User: The target is a UspA domain protein from Halalkalicoccus: MQILVPIDGSGSSFDALRFGVEFARGFDADLAVVHFAAERTEATDDLFERARGEIRDGGLEADPELIETDVVTESGAARKVGERIVSLARERGYDHVVMGRATSGRLERFVVGSASEAVVEESDLPVTLIP

The starting design is an antibody Fv: VH: QVQLQESGPGLVAPSQSLSITCTVSGFSLTDSFVNWVRQPPGKGLEWLGMILRFGFTLYNSALKSRLSISKDNSKSQVFLKMNSLHTDDTARYYCARNRKKKGFYWGQGTTVTVSS VL: DIVLTQSPASLSASVGETVTITCRASGNIKKYLAWYQQKQGKSPQLLVYYANKLADGVPSRFSGSGSGTQYSLKINSLQPDDFGSYYCQHLFFPTTFGGGTKLEIK

Folding the sequences together gives this model.
């Protein structure tokens, strides 16, 4: 079983990461943690350091992966990131997506949380949304 | 030996609250997920929710507004609370341990009747 | 949420017959499916996990099969002790159960 957790630095994406770590450990499942950005920056490195801390604290080992994409800089980025999450899950054979939800749908800087509606709408595999 | 034992009120009036305790032995609540499932008389199995090792909870979306699951790891107890009972909530209530990918290991269940 | 559609809802058969119960998932559950037997007044008991693996102590006349969205439980050479209800369950979240199959012996 392979579980995908997209992250964007929001509190809800990290709640989703903590849930996903606990679930993966309880099922002996593999955990894949991804972040979407146009390029790797120091902010990416800081985000991944936080994520590795949560993963180790939950008793797993996994390295967060950067998915480089320009869609994050485009109009309608949330929907396009949602579509990328679904296509990535199909391409890599992920079994389950665990992701955070935007609290109001107004937090455009937190692209993964804003993408959650598109993922639920477009995905034919299980999606757990963490408020 | 792994065991789960449910203890509930038996009979409850409509509009009141249901509280059921699941007492576990042979495993630690810090190492396992615990689920709640109910079965109305002559009907199928309905998953109610679960509590994870570190206290995260997930609920059946149709019942979420009425459910609360909590636990006390030191007492090896998991608690189910359901508010605003209806007669349709009459069922046998089970707690069950996740066996990872192998499905559930079930308690004996406790029958709750919601009646005036 | 993934819905499991179990059929038939009820089934009558004679001792010695072979019966098959089916479980269809609304999405791909990748063999993360369990089968349970429940006798009247008892808790469900695991028969099959991961679609086709027998639980400890289950007679070899029980077998599970399937992948993707289509799964089956087969009982060869039906015995009187096989009377009861049967349920499938998928193990994704939220987990759900099939509607059940009541097996009655003629």
């Amino acid at each position: 079983m392979q579980i995908l957790v997209p992250i964007d630095g929001s509190g809800s994406s990290f709640d989703a990461l903590r849930f996903g770590v606990e679930f993966a450990r309880g099922f002996d499942a593999d955990l894949a943690v991804v972040h979407f950005a146009a390029e790797r920056t120091e902010a990416t490195d800081d985000l991944f350091e936080r994520a590795r801390g949560e993963i180790r604290d939950g008793g797993l080992e996994a390295d967060p992966e950067l998915i480089e994409t320009d869609v994050v800089t485009e109009s309608g980025a949330a929907r396009k990131v949602g579509e990328r999450i679904v296509s990535l899950a199909r391409e890599r054979g992920y079994d389950h997506v665990v992701m955070g939800r935007a609290t109001s749908g107004r937090l455009e800087r937190f692209v993964v949380g804003s993408a959650s509606e598109a993922v639920v709408e477009e995905s034919d595999l299980p999606v757990t949304l963490i408020p | 030996q792994v065991q789960l034992q449910e203890s509930g009120p038996g009979l409850v009036a409509p509009s009141q609250s249901l509280s059921i305790t699941c007492t576990v032995s042979g495993f630690s609540l810090t190492d396992s997920f615990v689920n709640w499932v109910r079965q109305p008389p002559g009907k199928g199995l309905e998953w109610l929710g679960m509590i994870l090792r570190f206290g995260f909870t997930l609920y059946n979306s149709a019942l979420k507004s009425r459910l609360s699951i909590s636990k006390d790891n030191s007492k090896s107890q998991v608690f189910l609370k359901m508010n605003s009972l209806h007669t349709d909530d009459t069922a046998r209530y089970y707690c069950a341990r996740n066996r990872k990918k192998k499905g559930f290991y079930w308690g004996q269940g406790t029958t709750v009747t919601v009646s005036s | 949420d993934i819905v499991l559609t179990q059929s038939p809802a009820s089934l009558s058969a004679s001792v010695g017959e072979t019966v098959t119960i089916t479980c269809r998932a609304s999405g791909n559950i990748k063999k993360y499916l369990a089968w349970y037997q429940q006798k009247q007044g008892k808790s469900p008991q695991l028969l099959v996990y991961y679609a086709n693996k027998l639980a400890d102590g289950v007679p070899s006349r029980f077998s599970g099969s399937g992948s993707g969205t289509q799964y089956s439980l087969k009982i060869n050479s039906l015995q009187p002790d096989d009377f009861g209800s049967y349920y499938c369950q998928h193990l994704f979240f939220p987990t759900t159960f099939g509607g059940g199959t009541k097996l009655e012996i003629k």

How does it sit on the target?

Reply: The predictions give it no reliable placement, so its contacts are unknown. All structures and binding outcomes here are computed, not measured. Binder residues are labelled heavy or light, and numbering runs sequentially along each chain instead of following an antibody scheme. Each trial edits the template, meaning the best design so far.

User: What happens with heavy F33G?

Reply: Heavy F33 is in CDR-H1, with no known partner. The variant scores below the template and also lacks a settled pose. Glycine removes the ring and loosens the backbone, but there are no trustworthy contacts to show whether either matters.

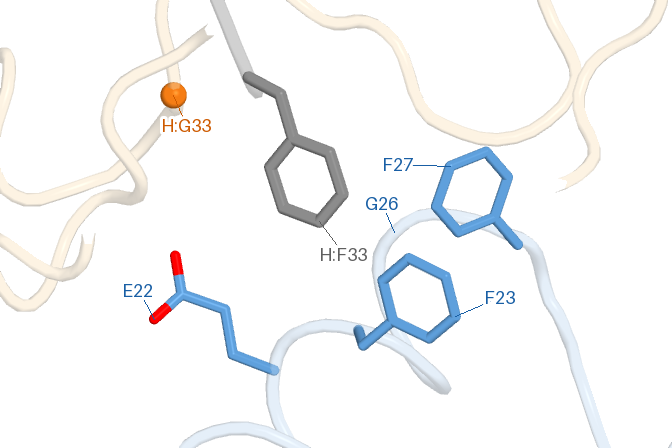
Heavy F33G, with the old side chain in gray, the new residue in orange and target E22, F23, G26 and F27 in blue. In every panel, a dashed line is a polar contact in that particular model; the text goes by what most predictions agree on, which may be fewer bonds.

User: And heavy F33K?

Reply: This edit trades the same ring for a flexible, positively charged chain. Predicted affinity falls, and the placement stays uncertain. With both glycine and lysine losing, the ring may be useful, and heavy F33 stays.

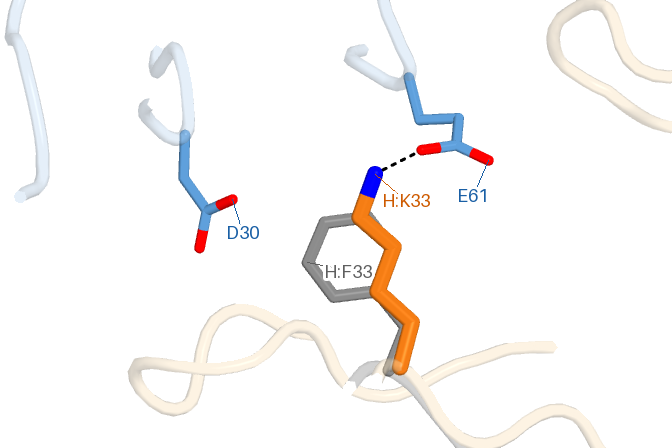
Heavy F33K near target D30 and E61, with the old binder laid onto the new pose.

User: What does heavy L52K do?

Reply: It puts a charge in place of a CDR-H2 leucine whose contacts are unknown. The design is predicted to bind worse. No dependable pose emerges to explain why.

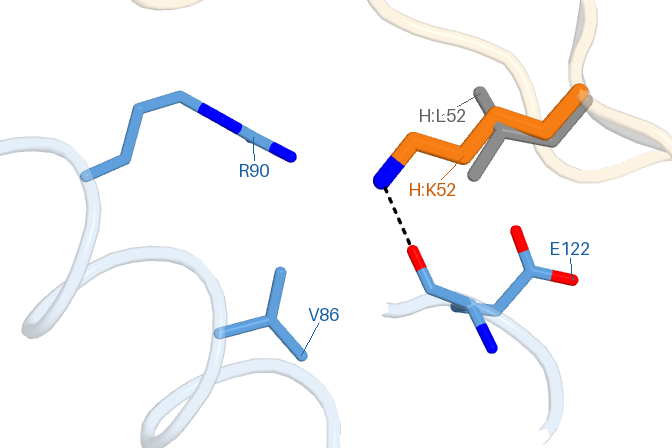
Heavy L52K near target V86, R90 and E122, with the old binder laid onto the new pose.

User: How about heavy L52R + heavy R53Y?

Reply: Neither CDR-H2 residue has an established partner, and the pair shifts a positive charge by one position while adding a ring. It scores below the template. The binder is still not reliably placed, and the effects of the two edits cannot be separated.

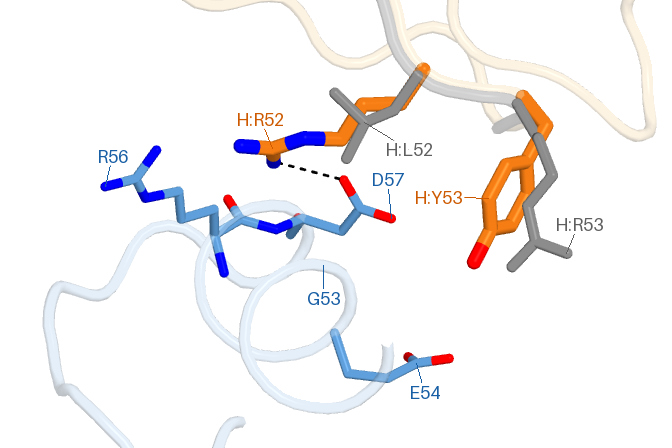
Heavy L52R + heavy R53Y near target G53, E54, R56 and D57, with the old binder laid onto the new pose.

User: What about heavy N98E + light F92Y?

Reply: These add an acid to CDR-H3 and a hydroxyl to CDR-L3, again at positions with unknown contacts. Predicted affinity falls. The pose is too uncertain to suggest a cause, and the starting design remains the template.

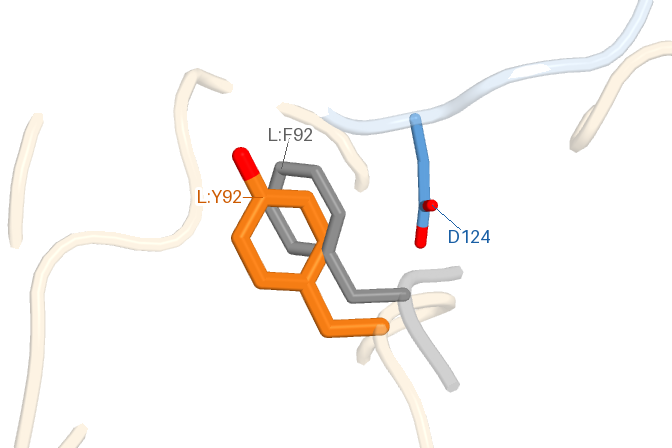
Light F92Y near target D124, with the old binder laid onto the new pose.

User: What does heavy R53F do?

Reply: The CDR-H2 arginine, which has no assigned contact, becomes an uncharged aromatic residue. This design is predicted to bind far better and becomes the template. It now has a defined pose, in which heavy F53 lies against target E22, R25 and G26 and its backbone hydrogen-bonds to E22.

A glycine in a helix leaves a shallow space that a flat ring can cover, which probably explains the fit at target G26. Removing arginine may also relieve repulsion from target R25. The earlier tyrosine here came with heavy L52R, so it is not a clean test of a ring.

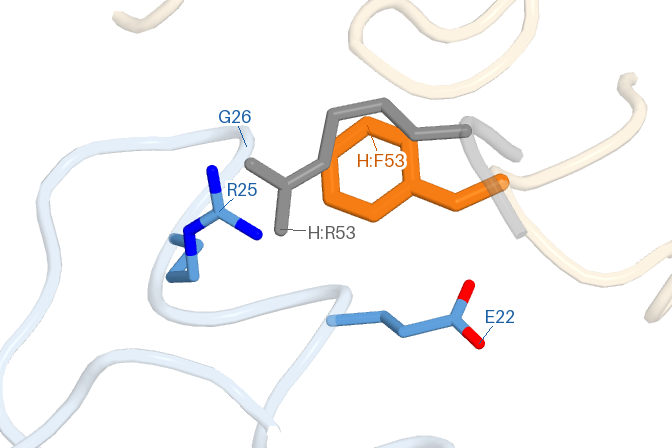
Heavy R53F beside target E22, R25 and G26.

User: And heavy F33D + heavy L52F?

Reply: In the template, heavy F33 touches target E22, F23, G26 and F27, while heavy L52 meets target F19 and E22. Predicted affinity falls sharply, and the defined pose is lost. Aspartate likely suits neither the aromatic patch nor the acidic target E22, and the larger residue at heavy 52 may crowd the helix. Either edit could be responsible.

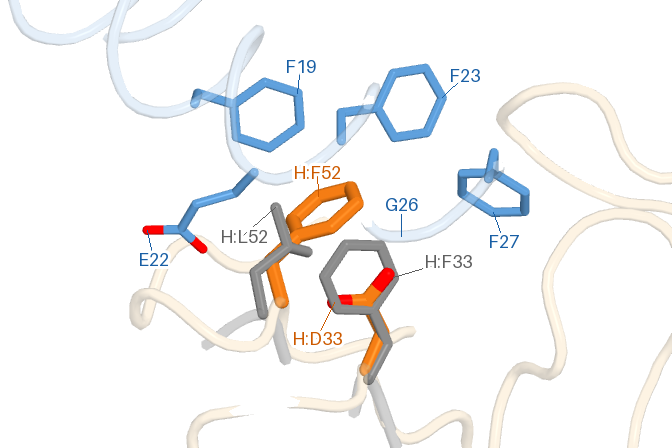
Heavy F33D + heavy L52F laid onto the earlier pose, with target F19, E22, F23, G26 and F27.

User: What happens with heavy L58I?

Reply: Heavy L58, in CDR-H2, rests against target F19. The variant scores about level with the template, so leucine stays. Isoleucine reaches the same ring, suggesting that either branched hydrocarbon serves.

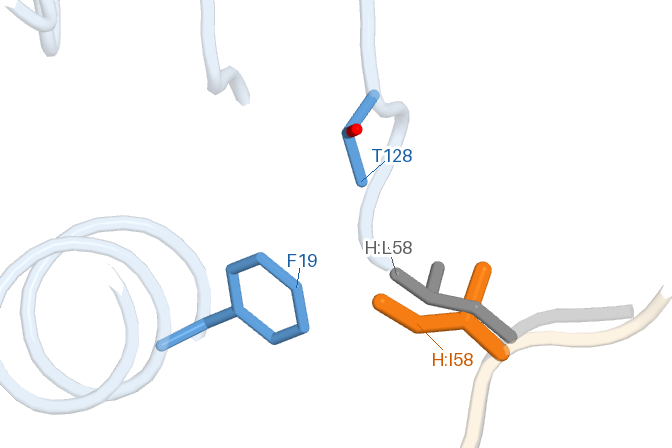
Heavy L58I with target F19 and T128.

User: How does heavy L52Y fare?

Reply: The leucine against target F19 and E22 becomes a tyrosine. The design scores far below the template and can no longer be placed with confidence. The likely problem is size, with a rigid ring failing to fit where leucine does. That would also be consistent with the earlier pair containing heavy L52F.

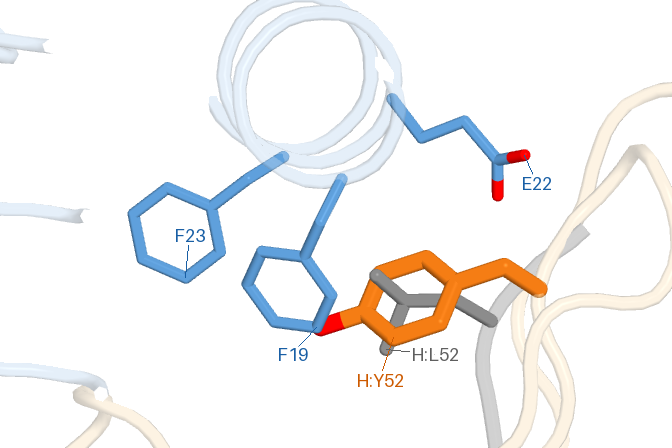
Heavy L52Y with target F19, E22 and F23.

User: And heavy L52N?

Reply: Here the same leucine, between target F19 and E22, gives way to a polar residue of similar size. Predicted affinity falls. Asparagine hydrogen-bonds to target E22 but leaves F19. Its surroundings shift too: heavy F33 and M50 reach target F19, heavy F56 loses it, and heavy F33 slips off target G26 and F27. The new bond apparently does not repay the disturbed hydrophobic packing.

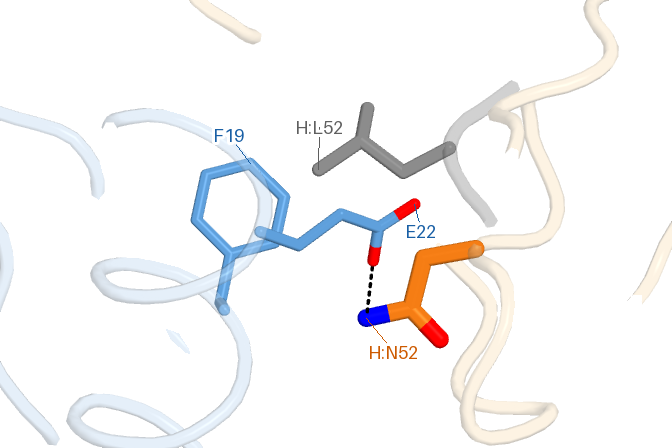
Heavy L52N with target F19 and E22.

User: What about heavy L58D?

Reply: This puts an acid in place of the other leucine on target F19. The variant is predicted to bind worse. Aspartate loses that ring and only grazes target T128. Light I93 is not involved, as that position is still F93, which settles against target T128 and, like heavy K101, loses target F27. Since isoleucine is tolerated, heavy 58 seems to need nonpolar character more than an exact shape.

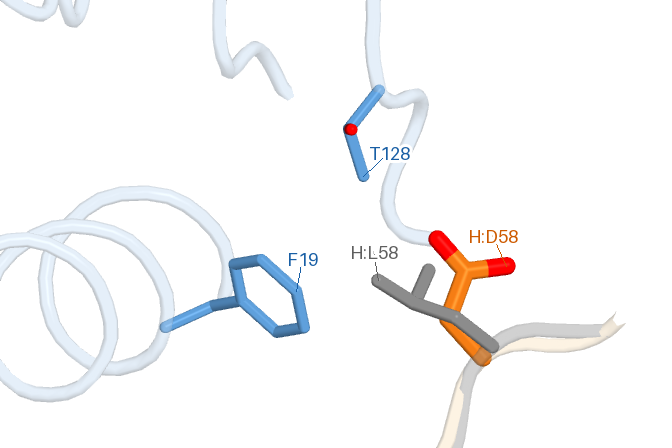
Heavy L58D with target F19 and T128.

User: What does light Y32F do?

Reply: Light Y32, in CDR-L1, lies against target M1 and hydrogen-bonds to its backbone. Predicted affinity rises, and the edit joins the template. Phenylalanine keeps the contact with target M1 without the bond. A hydroxyl must shed water to enter an interface, so that bond may have been worth less than it cost.

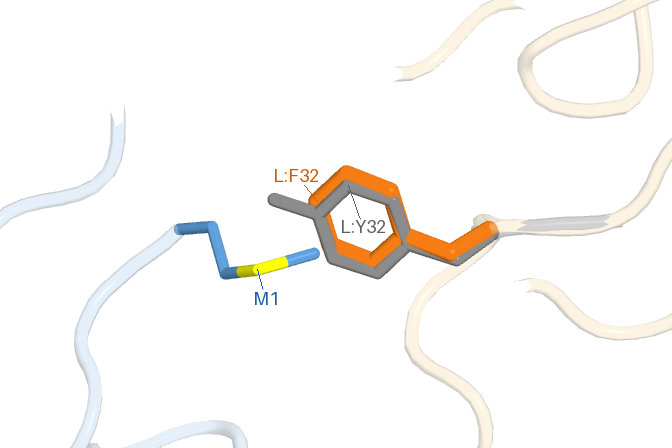
Light Y32F beside target M1, with the old binder laid onto the new pose.

User: How about heavy F56L + light F93I?

Reply: Heavy F56, in CDR-H2, touches target D15 and F19. Light F93, in CDR-L3, meets target F23 and F27, and its backbone hydrogen-bonds to target T128. The pair scores above the template, and both edits carry forward.

Heavy L56 now contacts target R18 and F19, while light I93 keeps its predecessor's partners and backbone bond. Target F27 gains heavy K100 and loses heavy F33 and K101. Smaller aliphatic side chains may fit more easily among the target's rings, but neither edit can be credited alone.

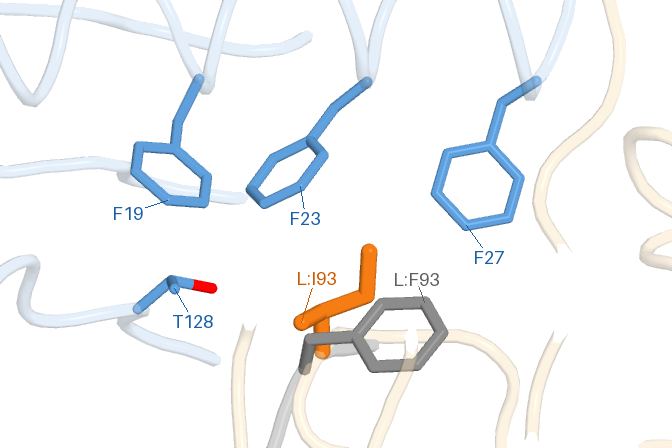
Light F93I with target F19, F23, F27 and T128.

User: What happens with heavy N98T + heavy K102E?

Reply: Both are in CDR-H3, where heavy N98 just brushes target F27 and heavy K102 has no lasting target contact. Predicted affinity is essentially unchanged, and the template stays. Heavy T98 and K101 now rest on target F27, while heavy E102 finds no steady partner. Extra contact evidently need not bring a gain, though the edits could also offset each other.

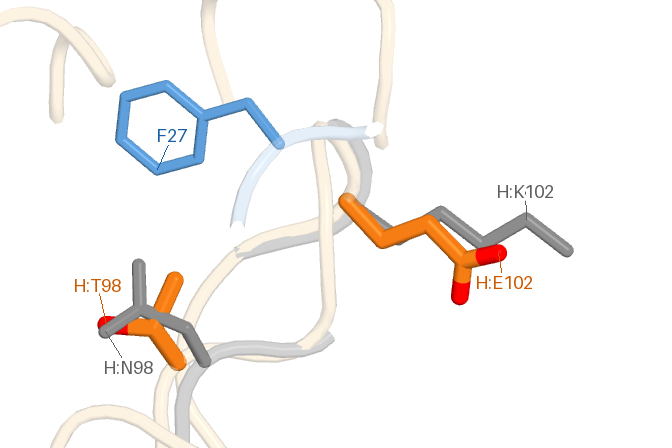
Heavy N98T + heavy K102E with target F27.

User: And heavy F53N?

Reply: Heavy F53 covers target E22, R25 and G26, with a backbone hydrogen bond to E22. With asparagine, the design is predicted to bind far worse. The new residue hardly reaches target E22. Neighboring heavy F54 loses its own backbone bond to E22 and its contact with target G58, and heavy L52 leaves target F23. The ring probably holds this whole stretch of CDR-H2 against the helix.

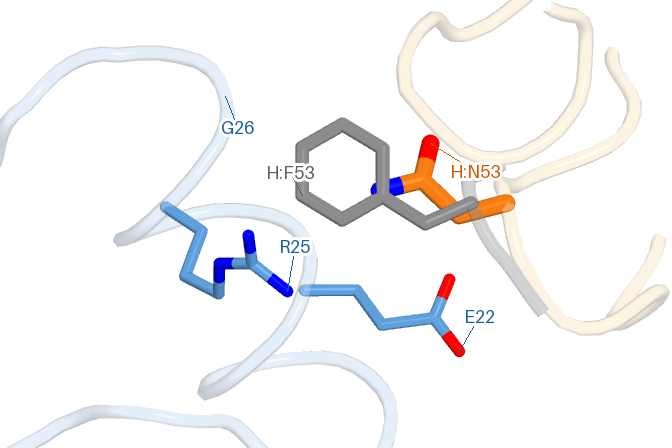
Heavy F53N with target E22, R25 and G26.

User: What does light F92T do?

Reply: Light F92, in CDR-L3, sits among target M1, D95, H96 and P126. The variant scores below the template. Of those partners, threonine keeps only H96, to which it adds a hydrogen bond. Other contacts appear, including light H90 on target P126, while heavy L52 loses target F23 and heavy K100 loses target D28. A small polar group likely cannot fill the space that the ring spans.

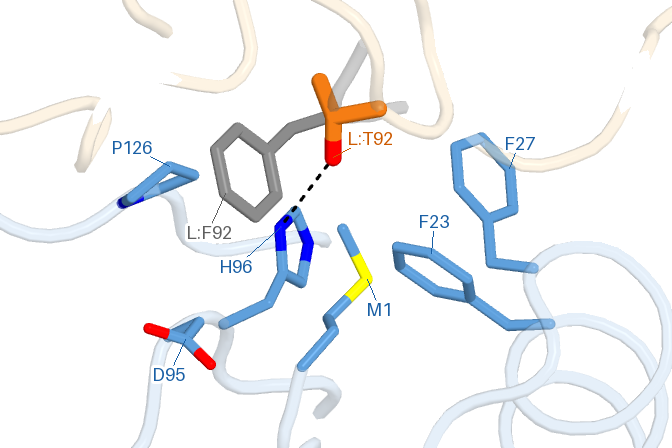
Light F92T with target M1, F23, F27, D95, H96 and P126.

User: Which design comes out best overall?

Reply: It carries heavy R53F + heavy F56L + light Y32F + light F93I: VH: QVQLQESGPGLVAPSQSLSITCTVSGFSLTDSFVNWVRQPPGKGLEWLGMILFFGLTLYNSALKSRLSISKDNSKSQVFLKMNSLHTDDTARYYCARNRKKKGFYWGQGTTVTVSS VL: DIVLTQSPASLSASVGETVTITCRASGNIKKFLAWYQQKQGKSPQLLVYYANKLADGVPSRFSGSGSGTQYSLKINSLQPDDFGSYYCQHLFIPTTFGGGTKLEIK

It is predicted to bind far better than the starting design, and its modelled interface is moderately confident.

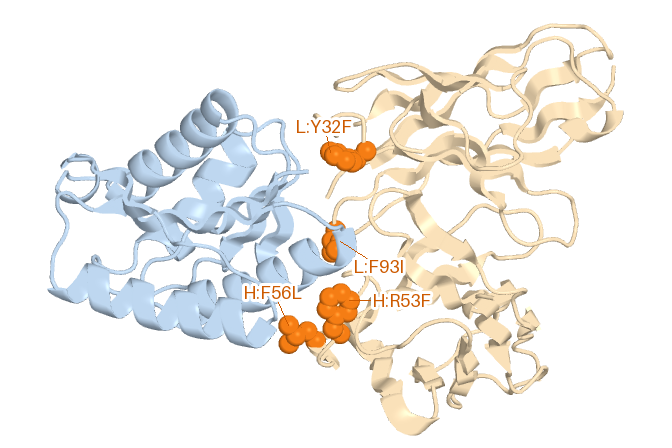
The final complex, with the target in pale blue, the binder in pale orange and the side chains that differ from the start as orange spheres.

User: What does this target want from a binder?

Reply: The predictions favor nonpolar cover for the target helix bearing F19, E22, F23, G26 and F27. The clearest preference is phenylalanine at heavy 53, with the backbones of heavy F53 and F54 bonding to target E22. Around it, they favor phenylalanine at heavy 33, leucine at heavy 52, and leucine or isoleucine at heavy 58. Heavy L56 and light I93 are supported as a pair.

Beside the helix, target M1, D95, H96 and P126 form a patch where phenylalanine is favored at light 32 and light 92. Light K30 makes a salt bridge to target D95, and heavy K100 and K101 meet target F27 and D28, though no trial tests those lysines.

The predictions argue against glycine or charge at heavy 33, bulky or polar residues at heavy 52, an acid at heavy 58, and small polar replacements for heavy F53 or light F92. On this surface, they favor keeping well-fitted hydrophobic packing over trading it for a side-chain hydrogen bond.